# Matching a nanobody to a plant serine hydrolase, residue by residue

## The target and its site

The target is a serine hydrolase domain-containing protein from Mesangiospermae, the group that holds most flowering plants. The chain shown may be only one domain of it. Serine hydrolases are enzymes that use an activated serine to break bonds in their substrates.

Target sequence: MEGENGKKLKILCLHGFRTSGSFLKKQISKWDPSIFTQFDMVFPDGKYPAGGKSDIEGIFPPPYFEWFQFEKDFTVYFNLEECISYLCEYITANGPFDGFLGFSQGATLSALLIGYQAQGKLLKEHPPIKFLISISGCKFRNPSICDVAYKDTIKAKSVHFIGEKDWLKLPSEDLTSAFDKPLIIRHPQGHTVPRLDEVATSQLRKWITEEVLCQPKVGISVCEHETDHEEKKSEKGTKLEPCGTNQDKGVNGVEINKGSETVEVAQA

Every structure and every binding outcome discussed here is computed; none has been measured.

The site is built mostly from loops. One stretch holds F17, R18 and T19, another K53, D55, I56 and I59, and a third K72, D73 and F74. Two more carry K165 to L168 and Q189 to V193. Strand residues F70, E71 and F103 and helix residues F23, Q27 and P171 fill in between. The surface therefore mixes exposed aromatic rings with both positive and negative charges.

The binder is a nanobody, numbered here sequentially along its chain rather than by an antibody scheme.

Starting binder sequence: QVQLQESGGGLVQAGGSLRLSCAASGSDFSSSAMGWYRQAPGKQREFVAISHQRVELYAGSVKGRFTISRDNAKNTVYLQMNSLEPEDTAVYYCNVQTTIGDYWGQGTQVTVSA

Structure prediction before any mutation:
């Protein structure tokens, strides 16, 4: 790893249930290559071989992996403590990591690790994880976990990709409430790592530039992307919501508690 | 050439029951999420129920009244709809969600009269 002025930020990328690190890498590679030019991304495989058939069989070559197993309405888990230990060992051995990216089960685990770290429950000697890129992630629902991991607002920067037709849409929206000032990028697809249109790509690039790459410094607080954003961040390092006056409706703190109850889901 | 074929829609009085079926062909979806969405006139398509692995999930508005079930050997998902209300009137779409994309049926009309 470069250690100084040329240092890239390091992202740990966690795949979905019964897929693989290689598959997630392939899916992310379809996003505009300029998005992650300043990052080193690492795509490990889950600790356990898939215990059953994968929905990508015949589309992407095996092997396939699971992080942990689950049943019921996502309140009963198997191998979760072992999975958490495995990930903490991996992070210690291959870190430090600046942020996480995850899809589905992987996003759910990523948010859990950040929440637990913030509560002093794990990764105590690892620098704080600075950001999360969540694709279809949700909260763990068992009270022994969620009453700890999501107890206090998580300060890591976060962007959440939420599919309008994803069966995890409402649980993914609920996850955003655990984070301070989350960015929500919606897409028209279902439960998948989406292809990004130009609007979504632009939103993600802006968020990376303004919230991830740019850090206020003493005496300087201006951060600009090469693409010259029309809107400038606060110069004093005071953290502002992205475009405070331009904040979208349905933002953080406004949950959809509508005619349907919160859909509480196990990661499939 | 995946196809999803819904059946079982129709007209029913409030308080009645209907059972929807969706037979999938062209691929084995036993490891995929299969379920139902609905769309009332002038509204967005909304989630109803899904079955994935050993997990079944429902929209809050139908929980306790609707039951999803599935027969993987027949590549088929079912929706038992009890205690139907006029607000359940919609086109019901079968849906399969895989990690790489979605499949949709053509929809079946359910109309619940007062």
């Amino acid at each position: 790893m470069e250690g100084e002025n040329g240092k890239k930020l390091k992202i740990l990328c966690l795949h979905g249930f019964r897929t693989s690190g290689s598959f997630l890498k392939k899916q992310i590679s379809k996003w505009d290559p300029s998005i992650f030019t300043q990052f080193d991304m690492v795509f490990p495989d889950g600790k356990y071989p898939a215990g059953g058939k994968s929905d990508i069989e015949g589309i992407f070559p095996p092997p396939y992996f699971e992080w942990f197993q689950f049943e019921k309405d996502f309140t009963v888990y198997f191998n979760l403590e072992e999975c958490i230990s495995y990930l903490c060992e991996y992070i210690t051995a291959n870190g430090p990591f600046d942020g996480f990216l995850g899809f589905s089960q992987g996003a759910t685990l990523s948010a859990l690790l950040i929440g637990y770290q913030a509560q002093g429950k794990l990764l105590k000697e690892h620098p704080p994880i600075k950001f999360l890129i969540s694709i279809s992630g949700c909260k763990f629902r068992n009270p022994s976990i969620c009453d700890v991991a999501y107890k206090d607002t998580i300060k890591a920067k976060s962007v959440h990709f939420i599919g309008e037709k994803d069966w995890l849409k409402l649980p993914s929206e609920d996850l955003t409430s655990a984070f301070d000032k989350p960015l929500i990028i919606r897409h028209p697809q279902g439960h998948t790592v989406p292809r990004l249109d130009e609007v979504a790509t632009s939103q993600l690039r802006k968020w990376i530039t303004e919230e991830v790459l740019c850090q206020p410094k003493v005496g300087i607080s201006v951060c600009e992307h090469e693409t010259d954003h029309e809107e400038k961040k606060s110069e004093k390092g005071t953290k502002l919501e992205p475009c405070g006056t331009n904040q979208d409706k349905g933002v953080n703190g406004v949950e959809i508690n509508k005619g349907s109850e919160t859909v509480e889901v196990a990661q499939a | 050439q995946v196809q999803l074929q819904e059946s079982g829609g129709g007209l029913v009085q409030a308080g009645g029951s209907l059972r929807l079926s969706c037979a999938a062909s062209g691929s084995d979806f036993s490891s995929s999420a299969m379920g139902w969405y609905r769309q009332a006139p002038g509204k967005q398509r909304e989630f109803v129920a899904i079955s994935h692995q050993r997990v079944e999930l429902y929209a809050g508005s139908v929980k306790g009244r609707f039951t999803i079930s599935r027969d993987n050997a027949k590549n088929t998902v079912y929706l038992q709809m009890n205690s139907l209300e006029p607000e359940d009137t919609a086109v019901y779409y079968c849906n399969v969600q895989t990690t790489i994309g979605d499949y949709w049926g053509q929809g079946t009309q359910v109309t619940v009269s007062a």

In the starting model, CDR1 places binder D28 in a salt bridge with target K53. CDR2 lays H52, I50 and L57 against target W167, while R54 pairs with target E71. CDR3 reaches target loops through Q97, T99, I100 and D102. This design is the first template, and each candidate below is compared with the template of its moment.

## CDR3 over the 165–167 and 190–192 loops

The first candidate carries two CDR3 swaps, Q97H and T98K. Predicted binding is greatly reduced, and the template stays. In the template, the Q97 side chain hydrogen-bonds to the backbone of target K165, W167 and H191 and also rests against W167 and H191. Its neighbor T98 only grazes target D55, H191 and T192. With both swaps in place, the model gives no dependable placement of the binder, so the new contacts can't be read. Bulk is one possible reason, since lysine is much longer than threonine, but the pair can't be separated here.

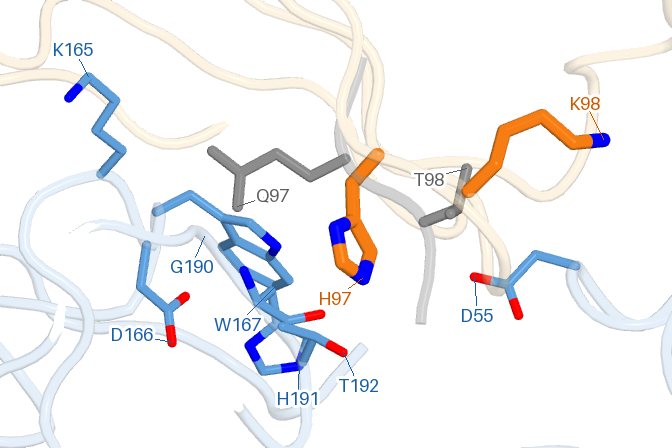
Q97H and T98K laid onto the earlier design's pose, near target K165, W167, H191 and D55, with old side chains gray, new ones orange and target residues blue. Here and below, any dashes link polar atoms that lie close in one sampled model; only those that persist from model to model count as bonds in the text.

## CDR2 and CDR1 beside F17 and K53

Next comes a single CDR2 swap, Q53I. This candidate ranks higher than the template and replaces it. Q53 had been lying against target F17; I53 makes only light contact with F17 and R18. The binder also settles a little differently, and the side chain of binder S31 gains a hydrogen bond to the backbone of target K53. Isoleucine has no polar group to leave unsatisfied beside an aromatic ring, which may help, though the contacts at position 53 itself don't account for the gain.

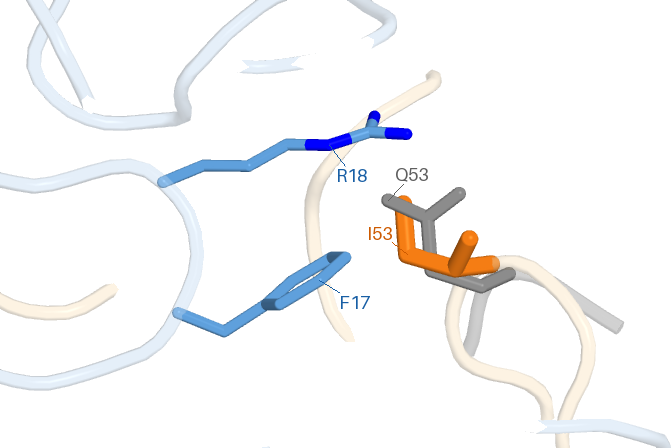
Q53I in CDR2, with target F17 and R18.

In CDR1, the swap S31D leaves predicted binding about unchanged, so the I53 template stands. S31 touches target K53 and hydrogen-bonds to its backbone. D31 keeps that hydrogen bond and adds a salt bridge with target R18, while binder S32 picks up a hydrogen bond to target D55. On the other side of the ledger, binder D28 loses its salt bridge with target K53, and binder L57 moves off target V265. The likely reading is that a new charge pair is offset by the loss of an old one.

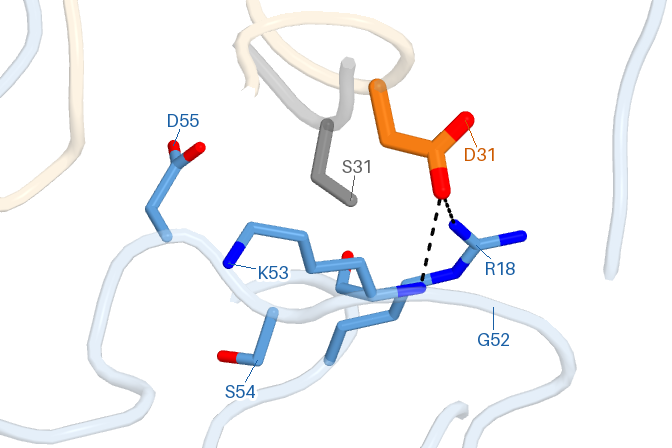
S31D in CDR1, with target R18, K53 and D55 among the residues drawn.

## CDR2 across F70 and W167

Two CDR2 swaps arrive together in the next candidate, H52Y and L57M. Computed binding goes up, and this becomes the template. H52 had rested on target W167 alone, whereas Y52 covers both F70 and W167. At position 57, leucine sat against target W167 and V265; methionine sits against W167 and L168. Tyrosine's larger aromatic side chain probably suits a patch containing two aromatic residues, but the model doesn't show how much of the gain belongs to M57.

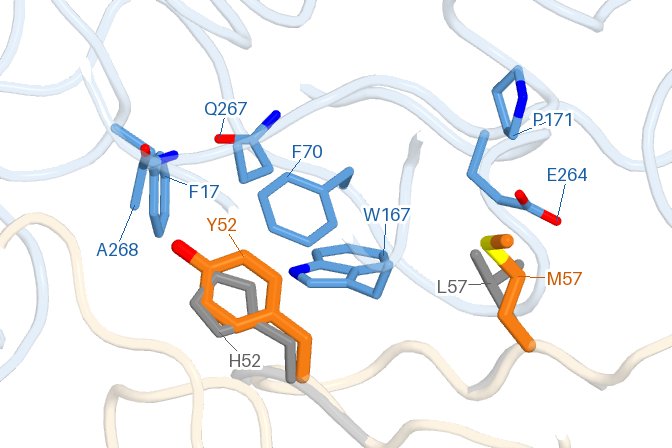
H52Y and L57M in CDR2, with target F70, W167 and P171 among the residues drawn.

The following candidate combines D28N and A33P in CDR1 with I53V in CDR2. It ranks lower, so the template is kept. D28 had formed a salt bridge with target K53, and N28 makes only slight contact there. P33 still lies against target W167, as A33 did, and V53 keeps the same light touch on F17 and R18. Asparagine carries no charge, so the lost pairing with lysine is a plausible cause. The proline could also matter, and nothing here isolates either.

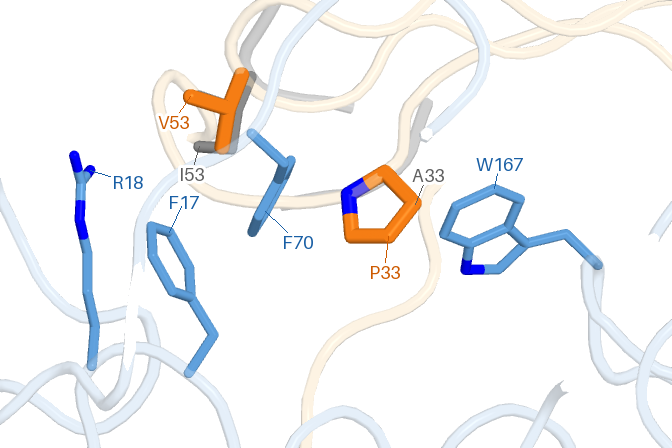
A33P and I53V, with target F17, R18, F70 and W167.

Another triple follows: S31V in CDR1 with Y52S and R54S in CDR2. Predicted affinity falls steeply, and the template is unchanged. Before the swaps, S31 engages target K53, Y52 covers F70 and W167, and R54 holds a salt bridge with E71 as well as a backbone-to-backbone hydrogen bond with K72. Afterward the binder has no reliably modelled position, so no replacement contacts can be described. Serine is too small to replace tyrosine's ring and has no charge to replace arginine's, which may explain the drop, but the blame can't be divided among the three.

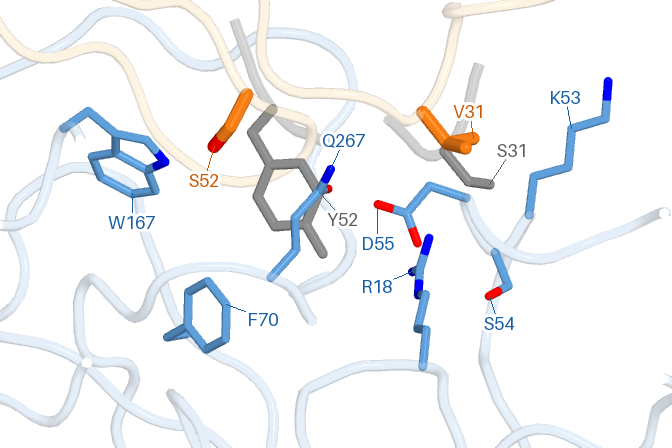
S31V and Y52S, with target K53, D55, F70 and W167 among the residues drawn.

A lone CDR2 swap, E56T, gives no real change in predicted binding, and the template remains. E56 sits at the edge of the interface, lightly touching target K72. T56 is just as loosely held, brushing K72, D73, V251 and V254 after a small shift of the binder. Since neither side chain is firmly engaged, a flat result is unsurprising.

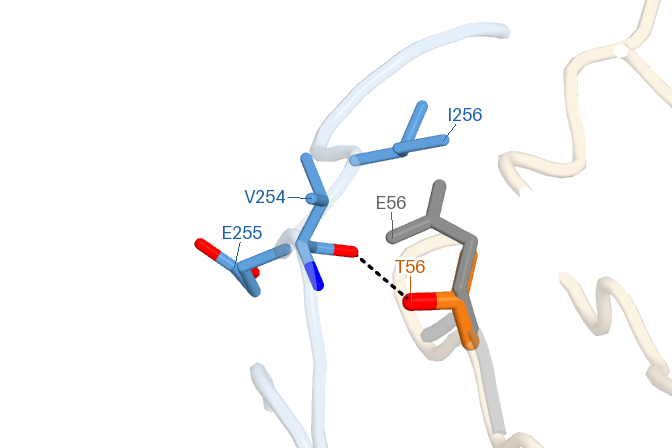
E56T, with the old binder laid onto the new pose, near target V254, E255 and I256.

Y52F tests the same CDR2 position as the earlier histidine and serine swaps. Its predicted binding is level with the template's, which therefore stays. Y52 lies on target F70 and W167; F52 keeps both and adds F17. The two residues differ only by a hydroxyl, so the aromatic ring appears to do most of the work here.

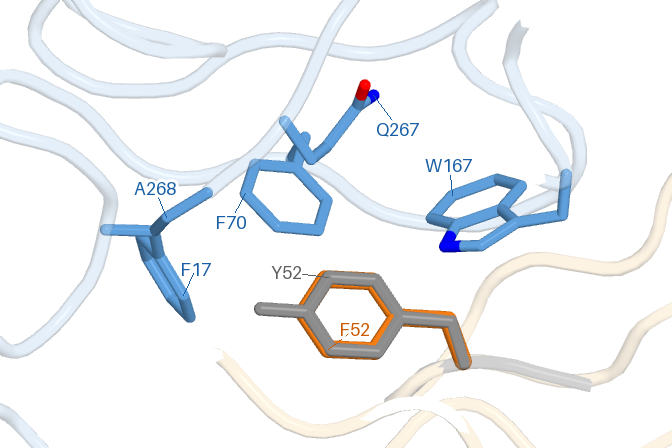
Y52F in CDR2, with target F17, F70 and W167 among the residues drawn.

## CDR2 and CDR3 around D73 and F23

Now V55Q and E56T in CDR2 are joined by T99V in CDR3. Predicted binding is improved, and the triple becomes the template. V55 had rested against target F70, E71 and F74. Q55 keeps those neighbors, adds D73, and its side chain hydrogen-bonds to the backbone of D73 and F74. The backbone of T56 now hydrogen-bonds to D73 too.

In CDR3, T99 had touched target F23 and I56, with a side-chain hydrogen bond to D55. V99 gives up that bond and lies against F23 and F103, while its backbone bonds to Q27, D55 and T192. Elsewhere, binder S32 gains a hydrogen bond to target D55, Y52 reaches F74, and T98 settles against D55. Glutamine can form hydrogen bonds that valine's side chain cannot, a likely contributor. E56T was neutral alone on the previous template, but the shares of V55Q and T99V remain unresolved.

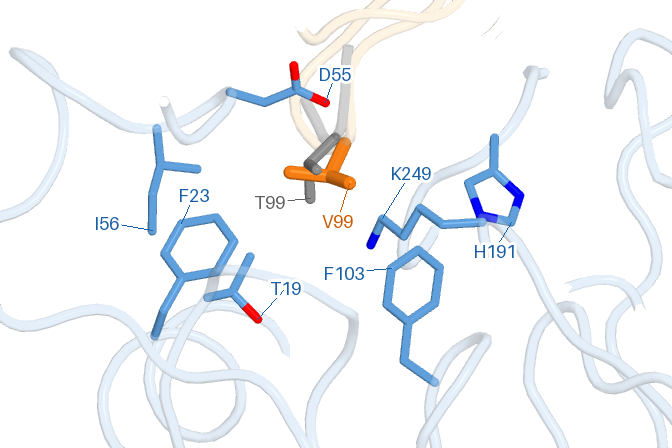
T99V in CDR3, with target F23, D55, I56 and F103 among the residues drawn.

At the far end of CDR2, A59K leaves computed binding about where it was, and the template holds. Neither A59 nor K59 has a lasting contact with the target. The binder moves slightly, bringing Y37 against target K165 and M57 against P171. The added positive charge seems to find no partner, consistent with a position outside the working interface.

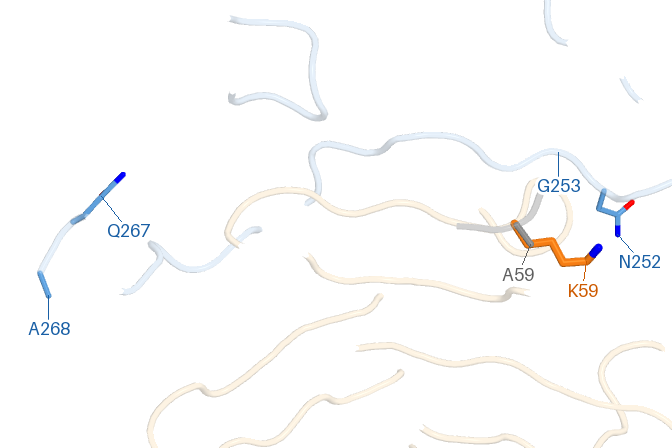
A59K in CDR2, with target N252, G253, Q267 and A268.

Back in CDR3, Q97L stands alone, and its predicted affinity falls. The template is retained. Q97 uses its side chain to hydrogen-bond to the backbone of target K165, W167 and H191 while resting on W167. L97 keeps only the contact with W167. New contacts appear elsewhere: binder Q55 bonds to the backbone of target K72, T56 bonds to D73, and M57 meets A266. They evidently don't compensate in the prediction. Leucine's side chain cannot hydrogen-bond, which is the simplest explanation.

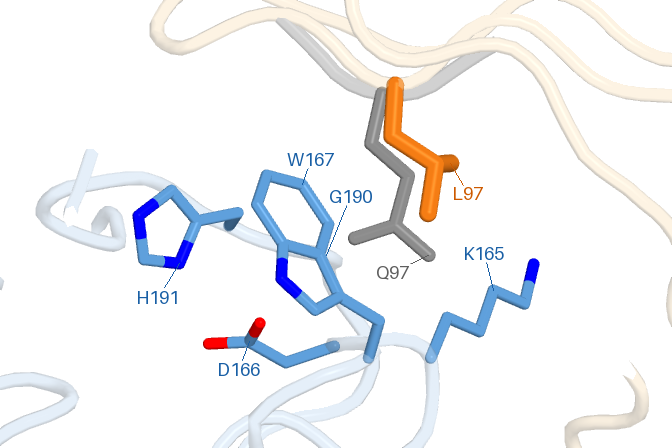
Q97L in CDR3, with target K165, W167 and H191 among the residues drawn.

## From K53 to N257: CDR1, CDR2 and CDR3

S31T revisits CDR1 and is a near tie with the template in predicted binding, so nothing is carried forward. S31 sits against target K53. T31 does the same and adds a side-chain hydrogen bond to the K53 backbone, with a small shift in the binder's placement. Both residues are small and carry a hydroxyl, so similar behavior is reasonable.

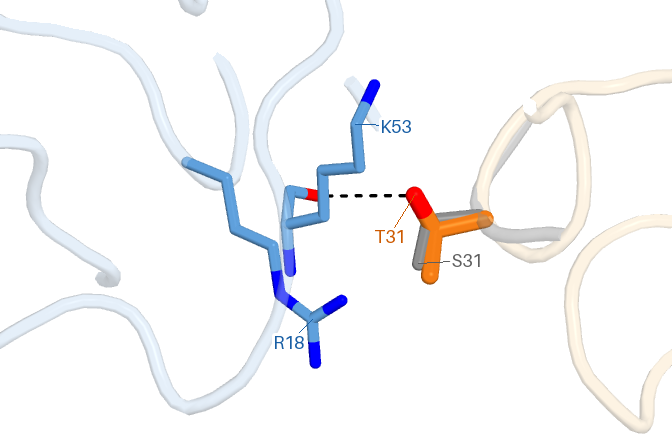
S31T in CDR1, with target R18 and K53.

In CDR2, Y52Q and M57Y are swapped together. The candidate ranks far lower, and the template stays. Y52 had spanned target F70, F74 and W167, but Q52 keeps only a faint contact with W167. Y57 lies against W167 and P171, where M57 had met W167 and L168. Binder S31 gains a hydrogen bond to target R18 and I53 moves onto F17, yet Q55 loses its contacts with E71 and D73, including the bond to the D73 backbone. Losing the aromatic ring at position 52 is the likeliest problem, although M57Y may contribute.

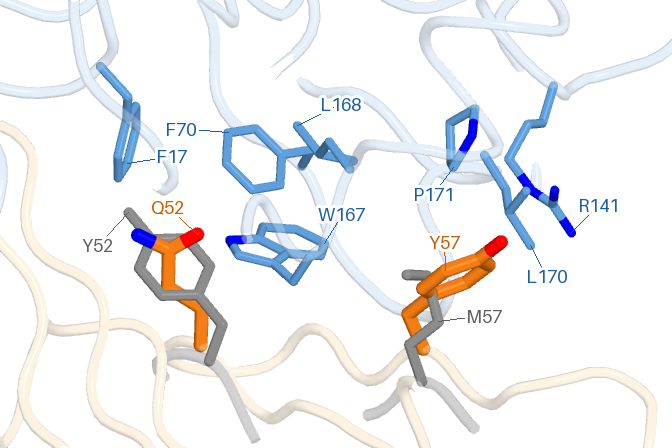

Y52Q and M57Y in CDR2, with target F70, F74's neighbor-strand region omitted, and W167, L168 and P171 drawn.The next pair is M57L and Y58L, also in CDR2. Predicted binding is essentially unchanged, and the template is kept. L57 makes only light contact with target W167 and P171, less than M57 made with W167 and L168. Y58 had merely grazed target N257, and L58 has no lasting contact at all. Leucine and methionine are both hydrophobic and similar in size, which may be why the exchange is tolerated.



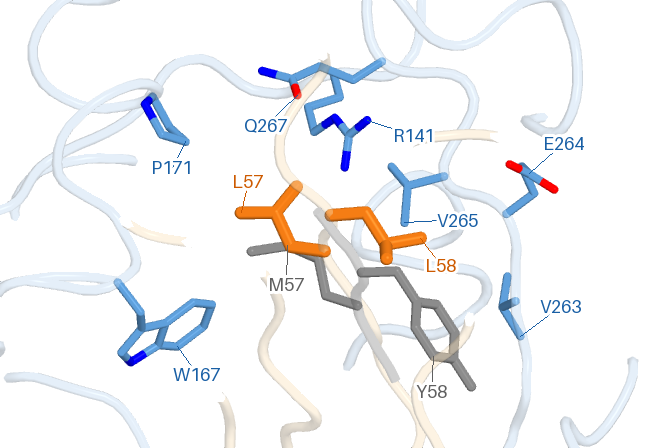
M57L and Y58L in CDR2, with target W167, P171 and V265 among the residues drawn.

D28I in CDR1 and V99A in CDR3 form another pair. This candidate ranks lower than the template, which stays in place. The backbone of D28 hydrogen-bonds to target K53 and its side chain lies nearby; I28 has no lasting contact. A99 still touches target F23 but loses F103, and of the backbone bonds to Q27, D55 and T192 only the one to T192 survives. Binder Y52 also leaves F70, T98 leaves D55, and I100 leaves F23. Alanine is smaller than valine and fills less space, a plausible part of the loss, but the effect of D28I can't be separated from it.

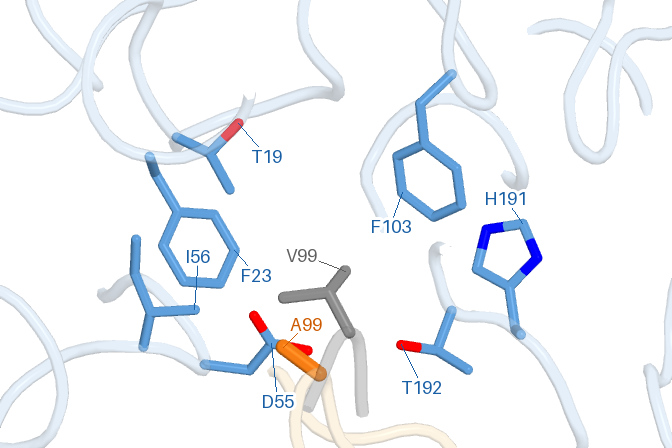
V99A in CDR3, with target F23, D55, F103 and T192 among the residues drawn.

Y58L then appears by itself, and predicted binding again matches the template's, so no swap is adopted. Y58 only brushes target N257, and L58 makes no lasting contact. With so little interaction to lose, the tie is easy to accept.

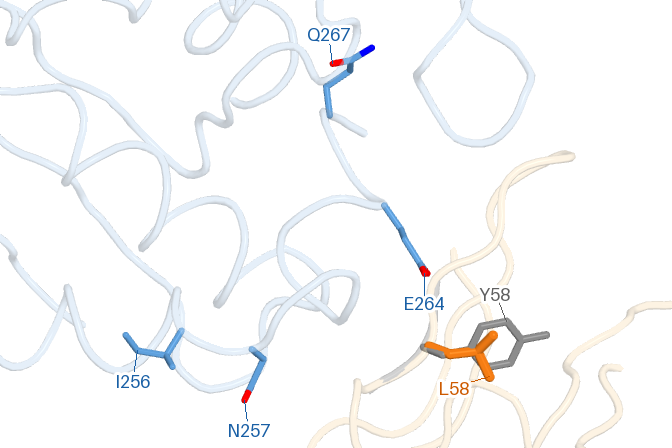
Y58L in CDR2, with target N257, E264 and Q267 among the residues drawn.

The overall best is therefore the template formed by V55Q, E56T and T99V on top of Q53I, H52Y and L57M. Its predicted binding is far better than the starting design's.

Final binder sequence: QVQLQESGGGLVQAGGSLRLSCAASGSDFSSSAMGWYRQAPGKQREFVAISYIRQTMYAGSVKGRFTISRDNAKNTVYLQMNSLEPEDTAVYYCNVQTVIGDYWGQGTQVTVSA

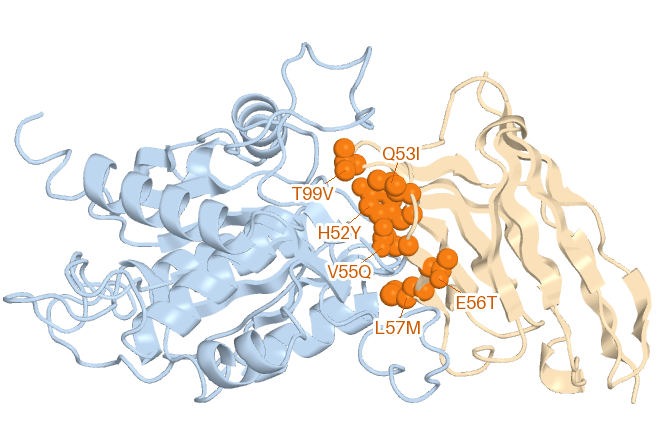
The whole final complex, with the target pale blue, the binder pale orange and the side chains that differ from the start shown as orange spheres.

## What this target wants from a binder

The predictions favor an aromatic residue at binder position 52, facing target F70 and W167. Tyrosine and phenylalanine are equivalent there, while serine and glutamine appear only in combinations that fall far behind. Position 57 beside W167 accepts methionine or leucine; tyrosine is unproven, having been tried only alongside Y52Q.

Position 97 calls for glutamine, whose side chain reaches the backbone of K165, W167 and H191. Leucine alone weakens predicted binding, so a side chain that can't hydrogen-bond is best avoided. At position 99, valine is a good modelled fit near F23 and F103, and alanine looks too small, though both were tried in company.

Charge matters around the edges. Keeping D28 near K53 and R54 paired with E71 is the safer choice, with the caveat that their replacements were never tested alone. Q55 is favored near D73 and F74, again as part of a group. Position 31 accepts serine, threonine or aspartate near K53 and R18, and isoleucine is preferred to glutamine at position 53.

Positions 56, 58 and 59 tolerate the single swaps tried, so they offer little predicted gain by themselves. They may suit changes made for other reasons, provided the aromatic contact at 52 and the hydrogen bonds at 97 are left intact.